Student: How does a binder grip a site where exposed tyrosines and greasy side chains sit among arginines and lysines? The target is a putative 3-methyladenine DNA glycosylase from Spiroplasma.

Target sequence: MQNAVVVARELLGKYLVRIINGKKIVCKIIETEAYDGPDDDANHGFNNNRSSRNKTLFWKGGFAHVFLIYGMYYCFNIVTDKTDYPSAVLLRAGEIIIDETVPGFVSTPRLANGPGKLSRYLKITKADDGHALLESSVLYLVEDIVLPTIDITTTSRVNIEYATNFKLKPYRFYITDHKAVSKK

Starting minibinder, 66 residues: SPRAEFERLRRELARYKEQADRFEGQLSFLGVEPEEASDADLRRLSAVLREELREARAAARRARRQ

Predicted starting complex, target first:
Amino acid sequence: MQNAVVVARELLGKYLVRIINGKKIVCKIIETEAYDGPDDDANHGFNNNRSSRNKTLFWKGGFAHVFLIYGMYYCFNIVTDKTDYPSAVLLRAGEIIIDETVPGFVSTPRLANGPGKLSRYLKITKADDGHALLESSVLYLVEDIVLPTIDITTTSRVNIEYATNFKLKPYRFYITDHKAVSKK
Amino acid sequence: SPRAEFERLRRELARYKEQADRFEGQLSFLGVEPEEASDADLRRLSAVLREELREARAAARRARRQ
Repeated sequence: MQNAVVVARELLGKYLVRIINGKKIVCKIIETEAYDGPDDDANHGFNNNRSSRNKTLFWKGGFAHVFLIYGMYYCFNIVTDKTDYPSAVLLRAGEIIIDETVPGFVSTPRLANGPGKLSRYLKITKADDGHALLESSVLYLVEDIVLPTIDITTTSRVNIEYATNFKLKPYRFYITDHKAVSKK
Repeated sequence: SPRAEFERLRRELARYKEQADRFEGQLSFLGVEPEEASDADLRRLSAVLREELREARAAARRARRQ
């Protein structure tokens, strides 16, 4: 039930795991953005506006919230905070560490270096909206990892020029100098 | 070709600043590089451009009547 800004930072370097037909895809989280509360005018939950497209955003923390842009690009978010407080962390980029679905897999930083690419690589769709990420055996976060100290770069979020109140908030976080970062 | 059609539609949309800015901003937000996009993705992006053009042209017609 942590705040979105705290969770966005704490997720860096941790893993999102997708299981497909018994095979594992492991994605290291490289870049995140926080969307925090009804006062955040970049947030889909701004002013506590509810729609059929954002119901999950108002759930308690630990659930996936997935939405579609342009009918082709899914964005994967992790819901944070308490029930009825619209907040989440968008995963903007990841490094694919393991892909058991590809014989002889060789990772490159471009496989998931964007929120749409990340979702497509992990085969995330609307069906994953509302998924319990801390209890699932097929799409889950691995949180019990002791990470080495990492350098985090903090900046404003990408392309939220329509926002006024929260536009310049430092709610985008990424592992410093990582090649998989979506926008430098 | 899918690339040629996409580029044609993108040029046409550029005449409508508000809609063009919205489209280009969403590409930037998503980190989409059309130069690297597959033919399938280019066809889908072209469908988006056609809808944006339809809206832009309709808005222009309404503005002329007022």

Tutor: It has to cover nonpolar surface while accommodating charges, and it approaches with its second and third helices and the loop between them. All structures and binding outcomes here are computed, not measured.

Student: If Val48Trp is the only edit to the starting binder, does predicted binding stay the same?

Tutor: No, it decreases. Val48, on helix 3, rests against the target's Tyr70. With tryptophan no reliable complex emerges, perhaps because the indole is too bulky.

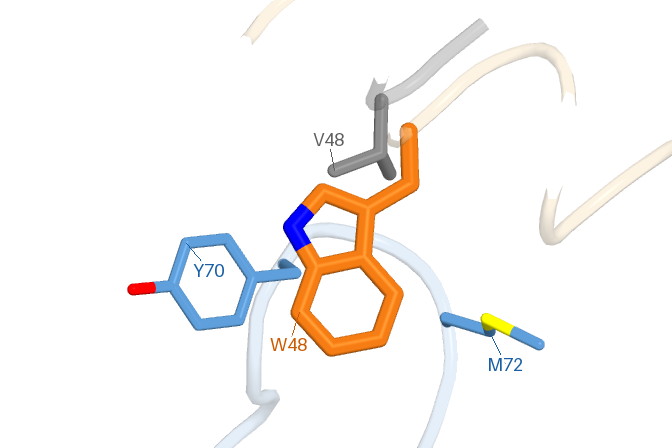
Val48Trp near target Tyr70 and Met72, with the old side chain gray, the new one orange and target residues blue. Here and below, any dashes link polar atoms that lie close in one sampled model; the text counts only contacts that most of the models share.

Student: Tighter or looser after Asp41Gln?

Tutor: Neither, really, in the prediction. This helix 3 position trades a salt bridge with the target's Arg120 for packing on Met72, and binder Arg44 no longer sits near Arg120. These changes may cancel, and Asp41 stays.

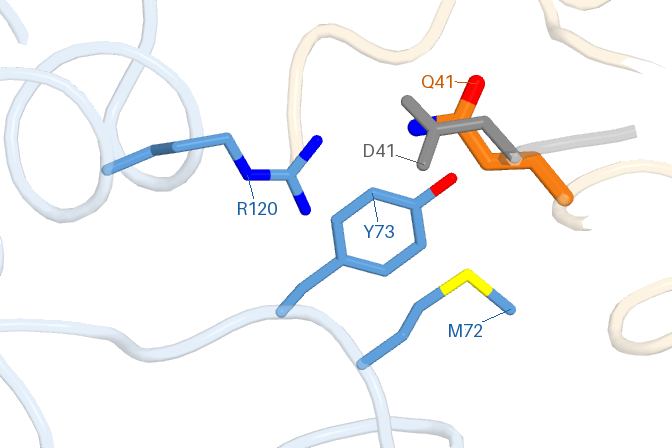
Asp41Gln with target Met72, Tyr73 and Arg120.

Student: Is Gly25Tyr/Leu30Trp/Asp41Gln bad news for binding?

Tutor: Yes, predicted binding weakens. On helix 2, Gly25 offers a backbone hydrogen bond to the target's Asn159, and Leu30 lies against Ile69 and Tyr73. The variant's placement is uncertain. Since Asp41Gln alone is tolerated, I suspect the added rings.

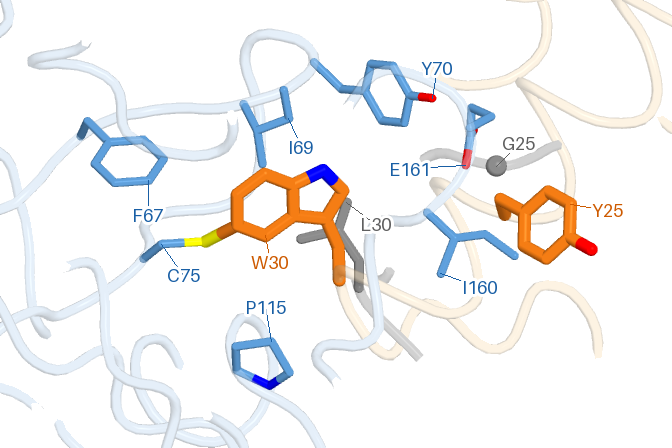
Leu30Trp and Gly25Tyr amid target Ile69, Tyr70, Pro115 and Ile160.

Student: With just Arg44Gln, does predicted binding hold steady?

Tutor: No, it increases. Arg44, on helix 3, touches the target's Met72 but puts positive charge near Arg120. Glutamine keeps the packing and hydrogen-bonds to the Tyr70 backbone, and removing the repulsion probably helps. This becomes the working design.

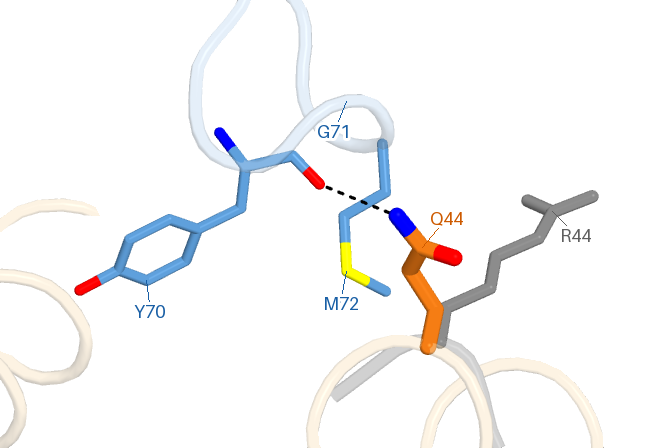
Arg44Gln beside target Tyr70, Gly71 and Met72.

Student: Does Phe23Ala/Gly25Tyr/Gln44Lys tighten or loosen it?

Tutor: The model has it much looser, with no dependable pose. Helix 2 loses the Phe23 ring that covers target Tyr70, position 25 gains bulk near Asn159, and 44 turns positive again. Any of these could contribute.

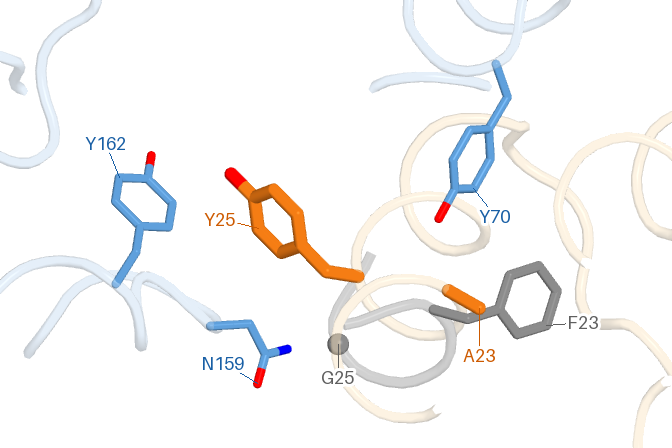
Gly25Tyr and Phe23Ala laid onto the earlier pose, near target Tyr70, Asn159 and Tyr162.

Student: Is Gln19Glu/Ala37Thr bad news?

Tutor: No, it is good news for predicted binding, and both edits join the working design. Position 19, on helix 2, has no lasting target contact either way, and Thr37 in the loop only grazes the target's Tyr73. Gln44 even loses its hydrogen bond, so the contacts don't explain the gain.

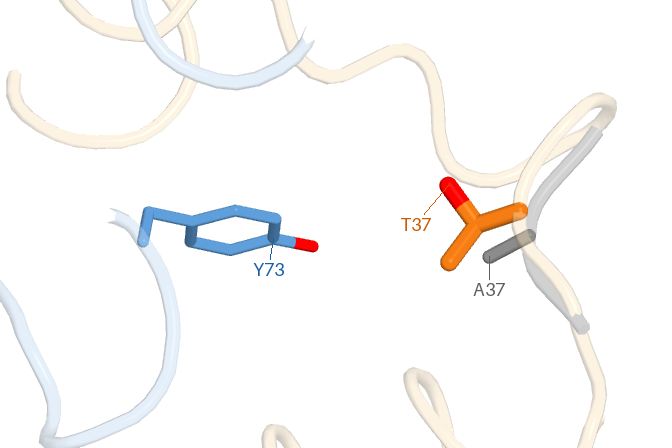
Ala37Thr near target Tyr73.

Student: Would Ala20Lys/Ala47Glu leave binding unchanged?

Tutor: Yes, it is predicted to stay about the same. These positions, on helices 2 and 3, make no persistent contact with the target before or after. The pair is not kept.

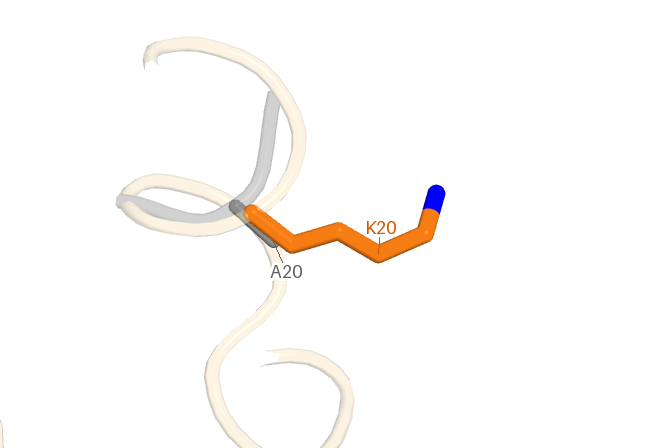
Ala20Lys, with no target residue close enough to draw.

Student: Tighter or looser with Phe29His?

Tutor: Far looser, by prediction. Phe29, on helix 2, nestles against the target's Ile69 and Leu90, while its backbone hydrogen-bonds to Arg92. Histidine keeps that bond and adds one to the Val158 backbone, but loses the packing. A polar ring seems a poor partner for those aliphatic side chains.

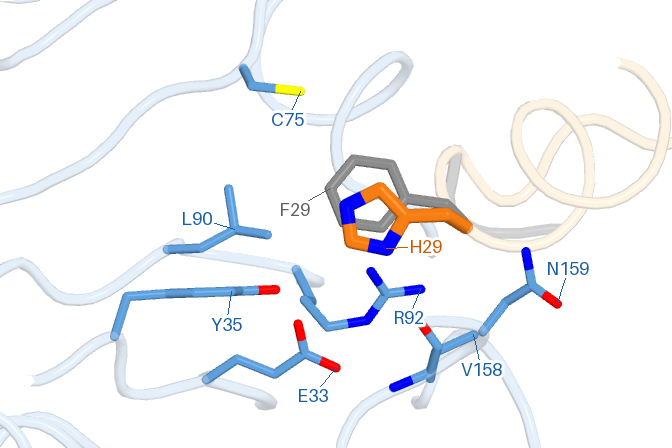
Phe29His among target Tyr35, Leu90, Arg92 and Val158.

Student: Does Gly31Ala/Val32Ile/Ala47Glu spell trouble?

Tutor: No, predicted binding improves, and the working design takes all three. In the loop, Ala31 reaches the target's Ser182, which glycine did not, and the larger Ile32 still leans on Tyr73. Binder Asp41 gains a hydrogen bond to Tyr73, while Glu47 remains out of contact. A snugger loop is plausible, though this round isolates no edit.

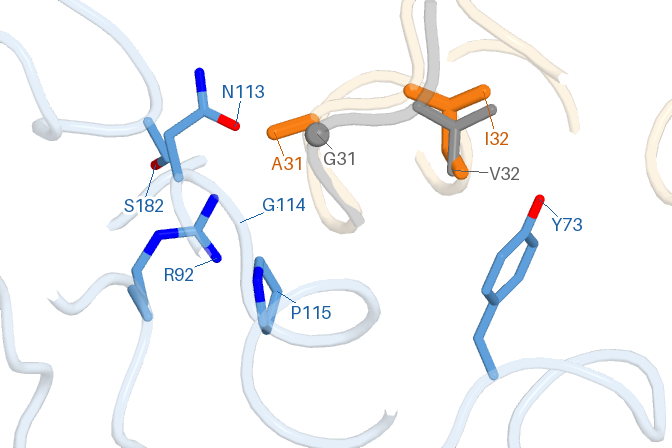
Gly31Ala and Val32Ile with target Tyr73, Pro115 and Ser182.

Student: If only Phe23Lys/Ile32Leu/Asp41Glu changes, is binding preserved?

Tutor: No, it is expected to fall sharply, and the complex becomes uncertain. Lysine removes the ring facing target Tyr70, leucine moves the branch point beside Tyr73, and glutamate lengthens the side chain serving Met72, Tyr73 and Arg120. Their effects can't be separated.

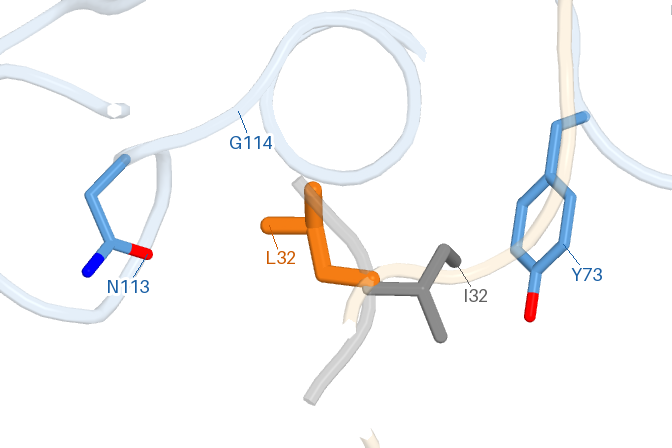
Ile32Leu laid onto the earlier pose, near target Tyr73, Asn113 and Gly114.

Student: Which way does Phe29Arg move binding?

Tutor: Toward much looser, the model says. Arginine hydrogen-bonds to the target's Tyr35 and Val158 backbone and lies along Asn159 and Ile160, but abandons Ile69 and Leu90. Binder Leu30 also leaves Tyr73, and Ala31 leaves Ser182. New polar contacts apparently cannot repay the lost packing.

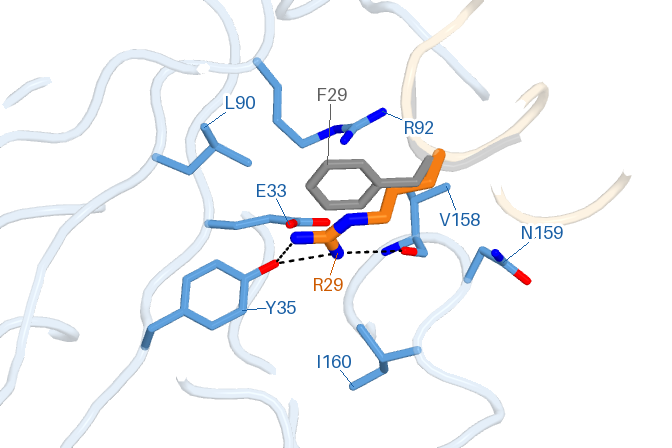
Phe29Arg among target Tyr35, Leu90, Val158 and Ile160.

Student: Is Ala31Trp bad news?

Tutor: Yes, very bad for predicted binding. Alanine's methyl fits against the target's Ser182, whereas tryptophan yields no trustworthy placement. The loop probably lacks room for it.

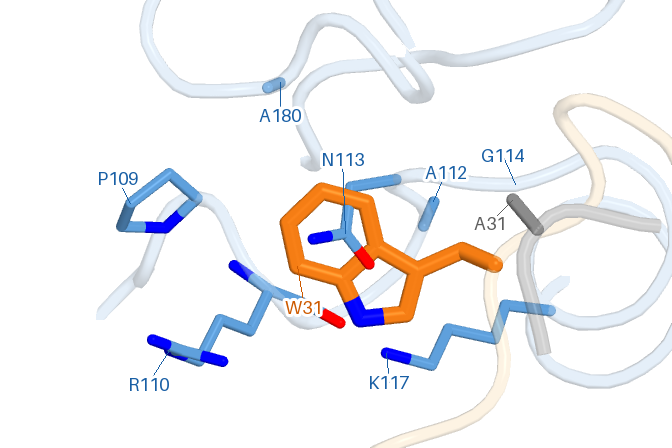
Ala31Trp laid onto the earlier pose, near target Arg110, Asn113 and Lys117.

Student: Does binding stay level with Asp21Tyr/Phe29Ala/Glu36Lys?

Tutor: No, the predicted drop is large. Tyr21, on helix 2, packs on the target's Glu161, which aspartate only brushed. But Ala29 cannot reach Ile69 or Leu90, and reversing the loop's charge at 36 breaks the salt bridge to Arg110. Either loss could matter.

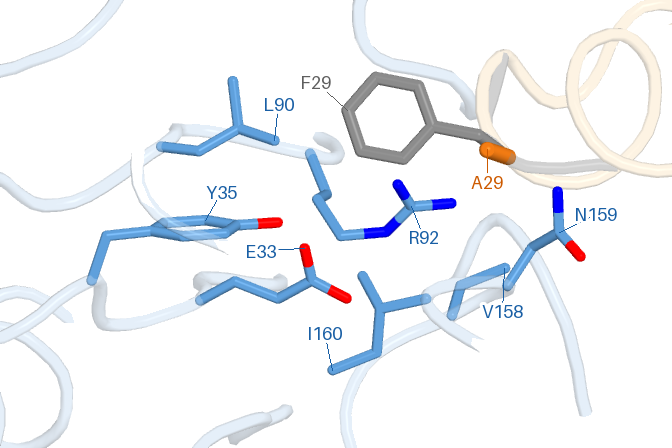
Phe29Ala with target Tyr35, Leu90 and Arg92.

Student: Tighter or looser after Asp21Pro/Gln26Ile/Phe29Gln?

Tutor: Much looser, as modelled. Ile26 packs on the target's Tyr70, as glutamine did. Gln29 exchanges Ile69 and Leu90 for packing and a hydrogen bond with Asn159. Pro21 no longer brushes Glu161 and may distort helix 2, so position 29 can't take all the blame.

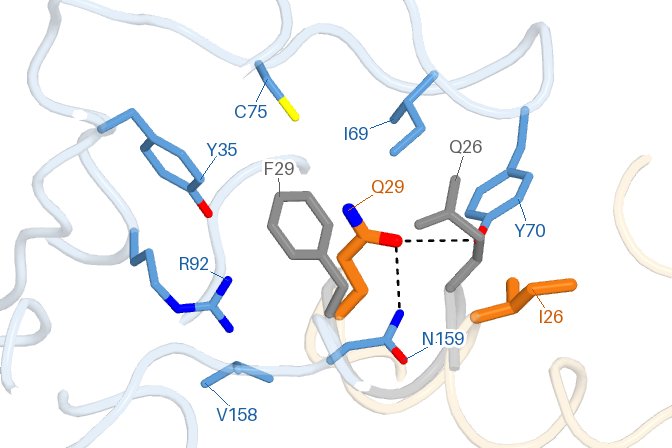
Phe29Gln and Gln26Ile near target Ile69, Tyr70 and Asn159.

Student: Does Phe29Tyr do binding any harm?

Tutor: Yes, a great deal in the prediction, which finds no convincing pose. Tyrosine adds just a hydroxyl to the ring that meets target Ile69 and Leu90. Presumably that spot cannot accommodate its length or polarity.

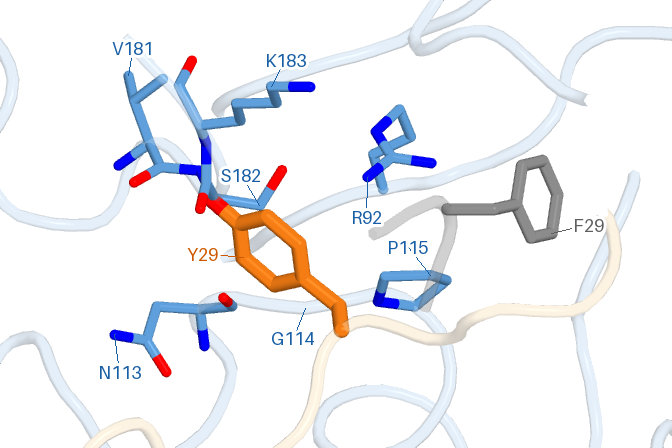
Phe29Tyr laid onto the earlier pose, with target Arg92, Ser182 and Lys183.

Student: With Thr37Val alone, does binding remain the same?

Tutor: No, predicted binding decreases greatly. Both side chains only skim the target's Tyr73, yet the binder shifts and its Ala31 leaves Ser182. Threonine's hydroxyl might steady the loop, but the contacts don't establish that.

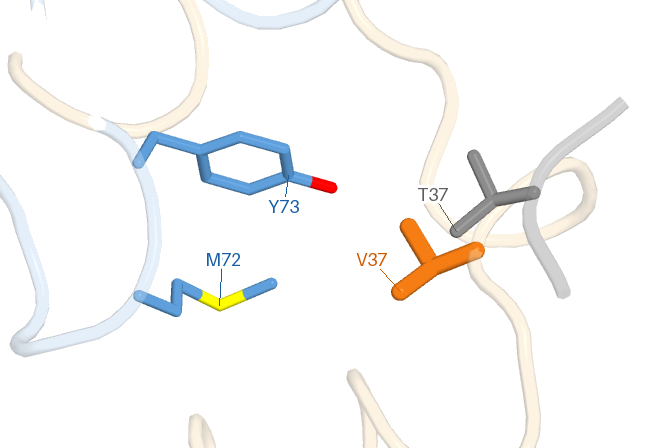
Thr37Val near target Met72 and Tyr73.

Student: Which design is best overall?

Tutor: The working design, carrying Gln19Glu/Gly31Ala/Val32Ile/Ala37Thr/Arg44Gln/Ala47Glu. It is predicted to bind far better than the start, with a confidently modelled interface.

Final sequence: SPRAEFERLRRELARYKEEADRFEGQLSFLAIEPEETSDADLRQLSEVLREELREARAAARRARRQ

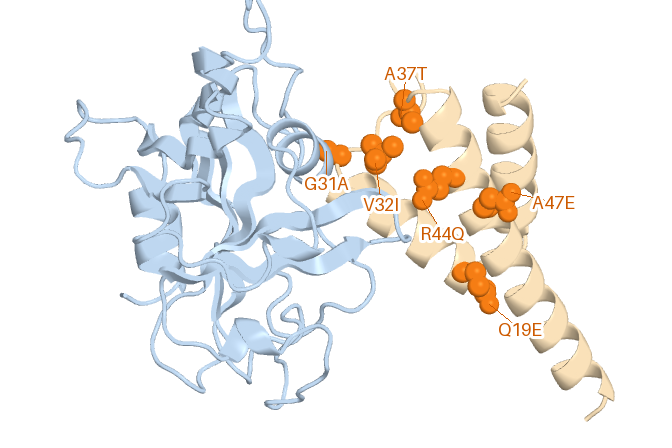
The final complex, with the target pale blue, the binder pale orange and side chains that differ from the start as orange spheres.

Student: So what does this target want from a binder?

Tutor: The predictions favor phenylalanine at binder position 29, against the target's Ile69 and Leu90, with its backbone bonded to Arg92. Around it, the favored design covers target Tyr70 with Phe23, Gln26 and Val48, Tyr73 with the aliphatic Leu30 and Ile32, and Met72 with Leu45 and an uncharged Gln44. Its polar links run from binder Glu36 to Arg110, Asp41 to Arg120 and Tyr73, and Ser28 to Lys183, although glutamine is tolerated at 41 in the starting design. The loop does best with a small residue at 31 and threonine at 37.

The predictions argue against tryptophan at 31 or 48, valine at 37, positive charge at 44, and trading Phe29's nonpolar fit for extra hydrogen bonds.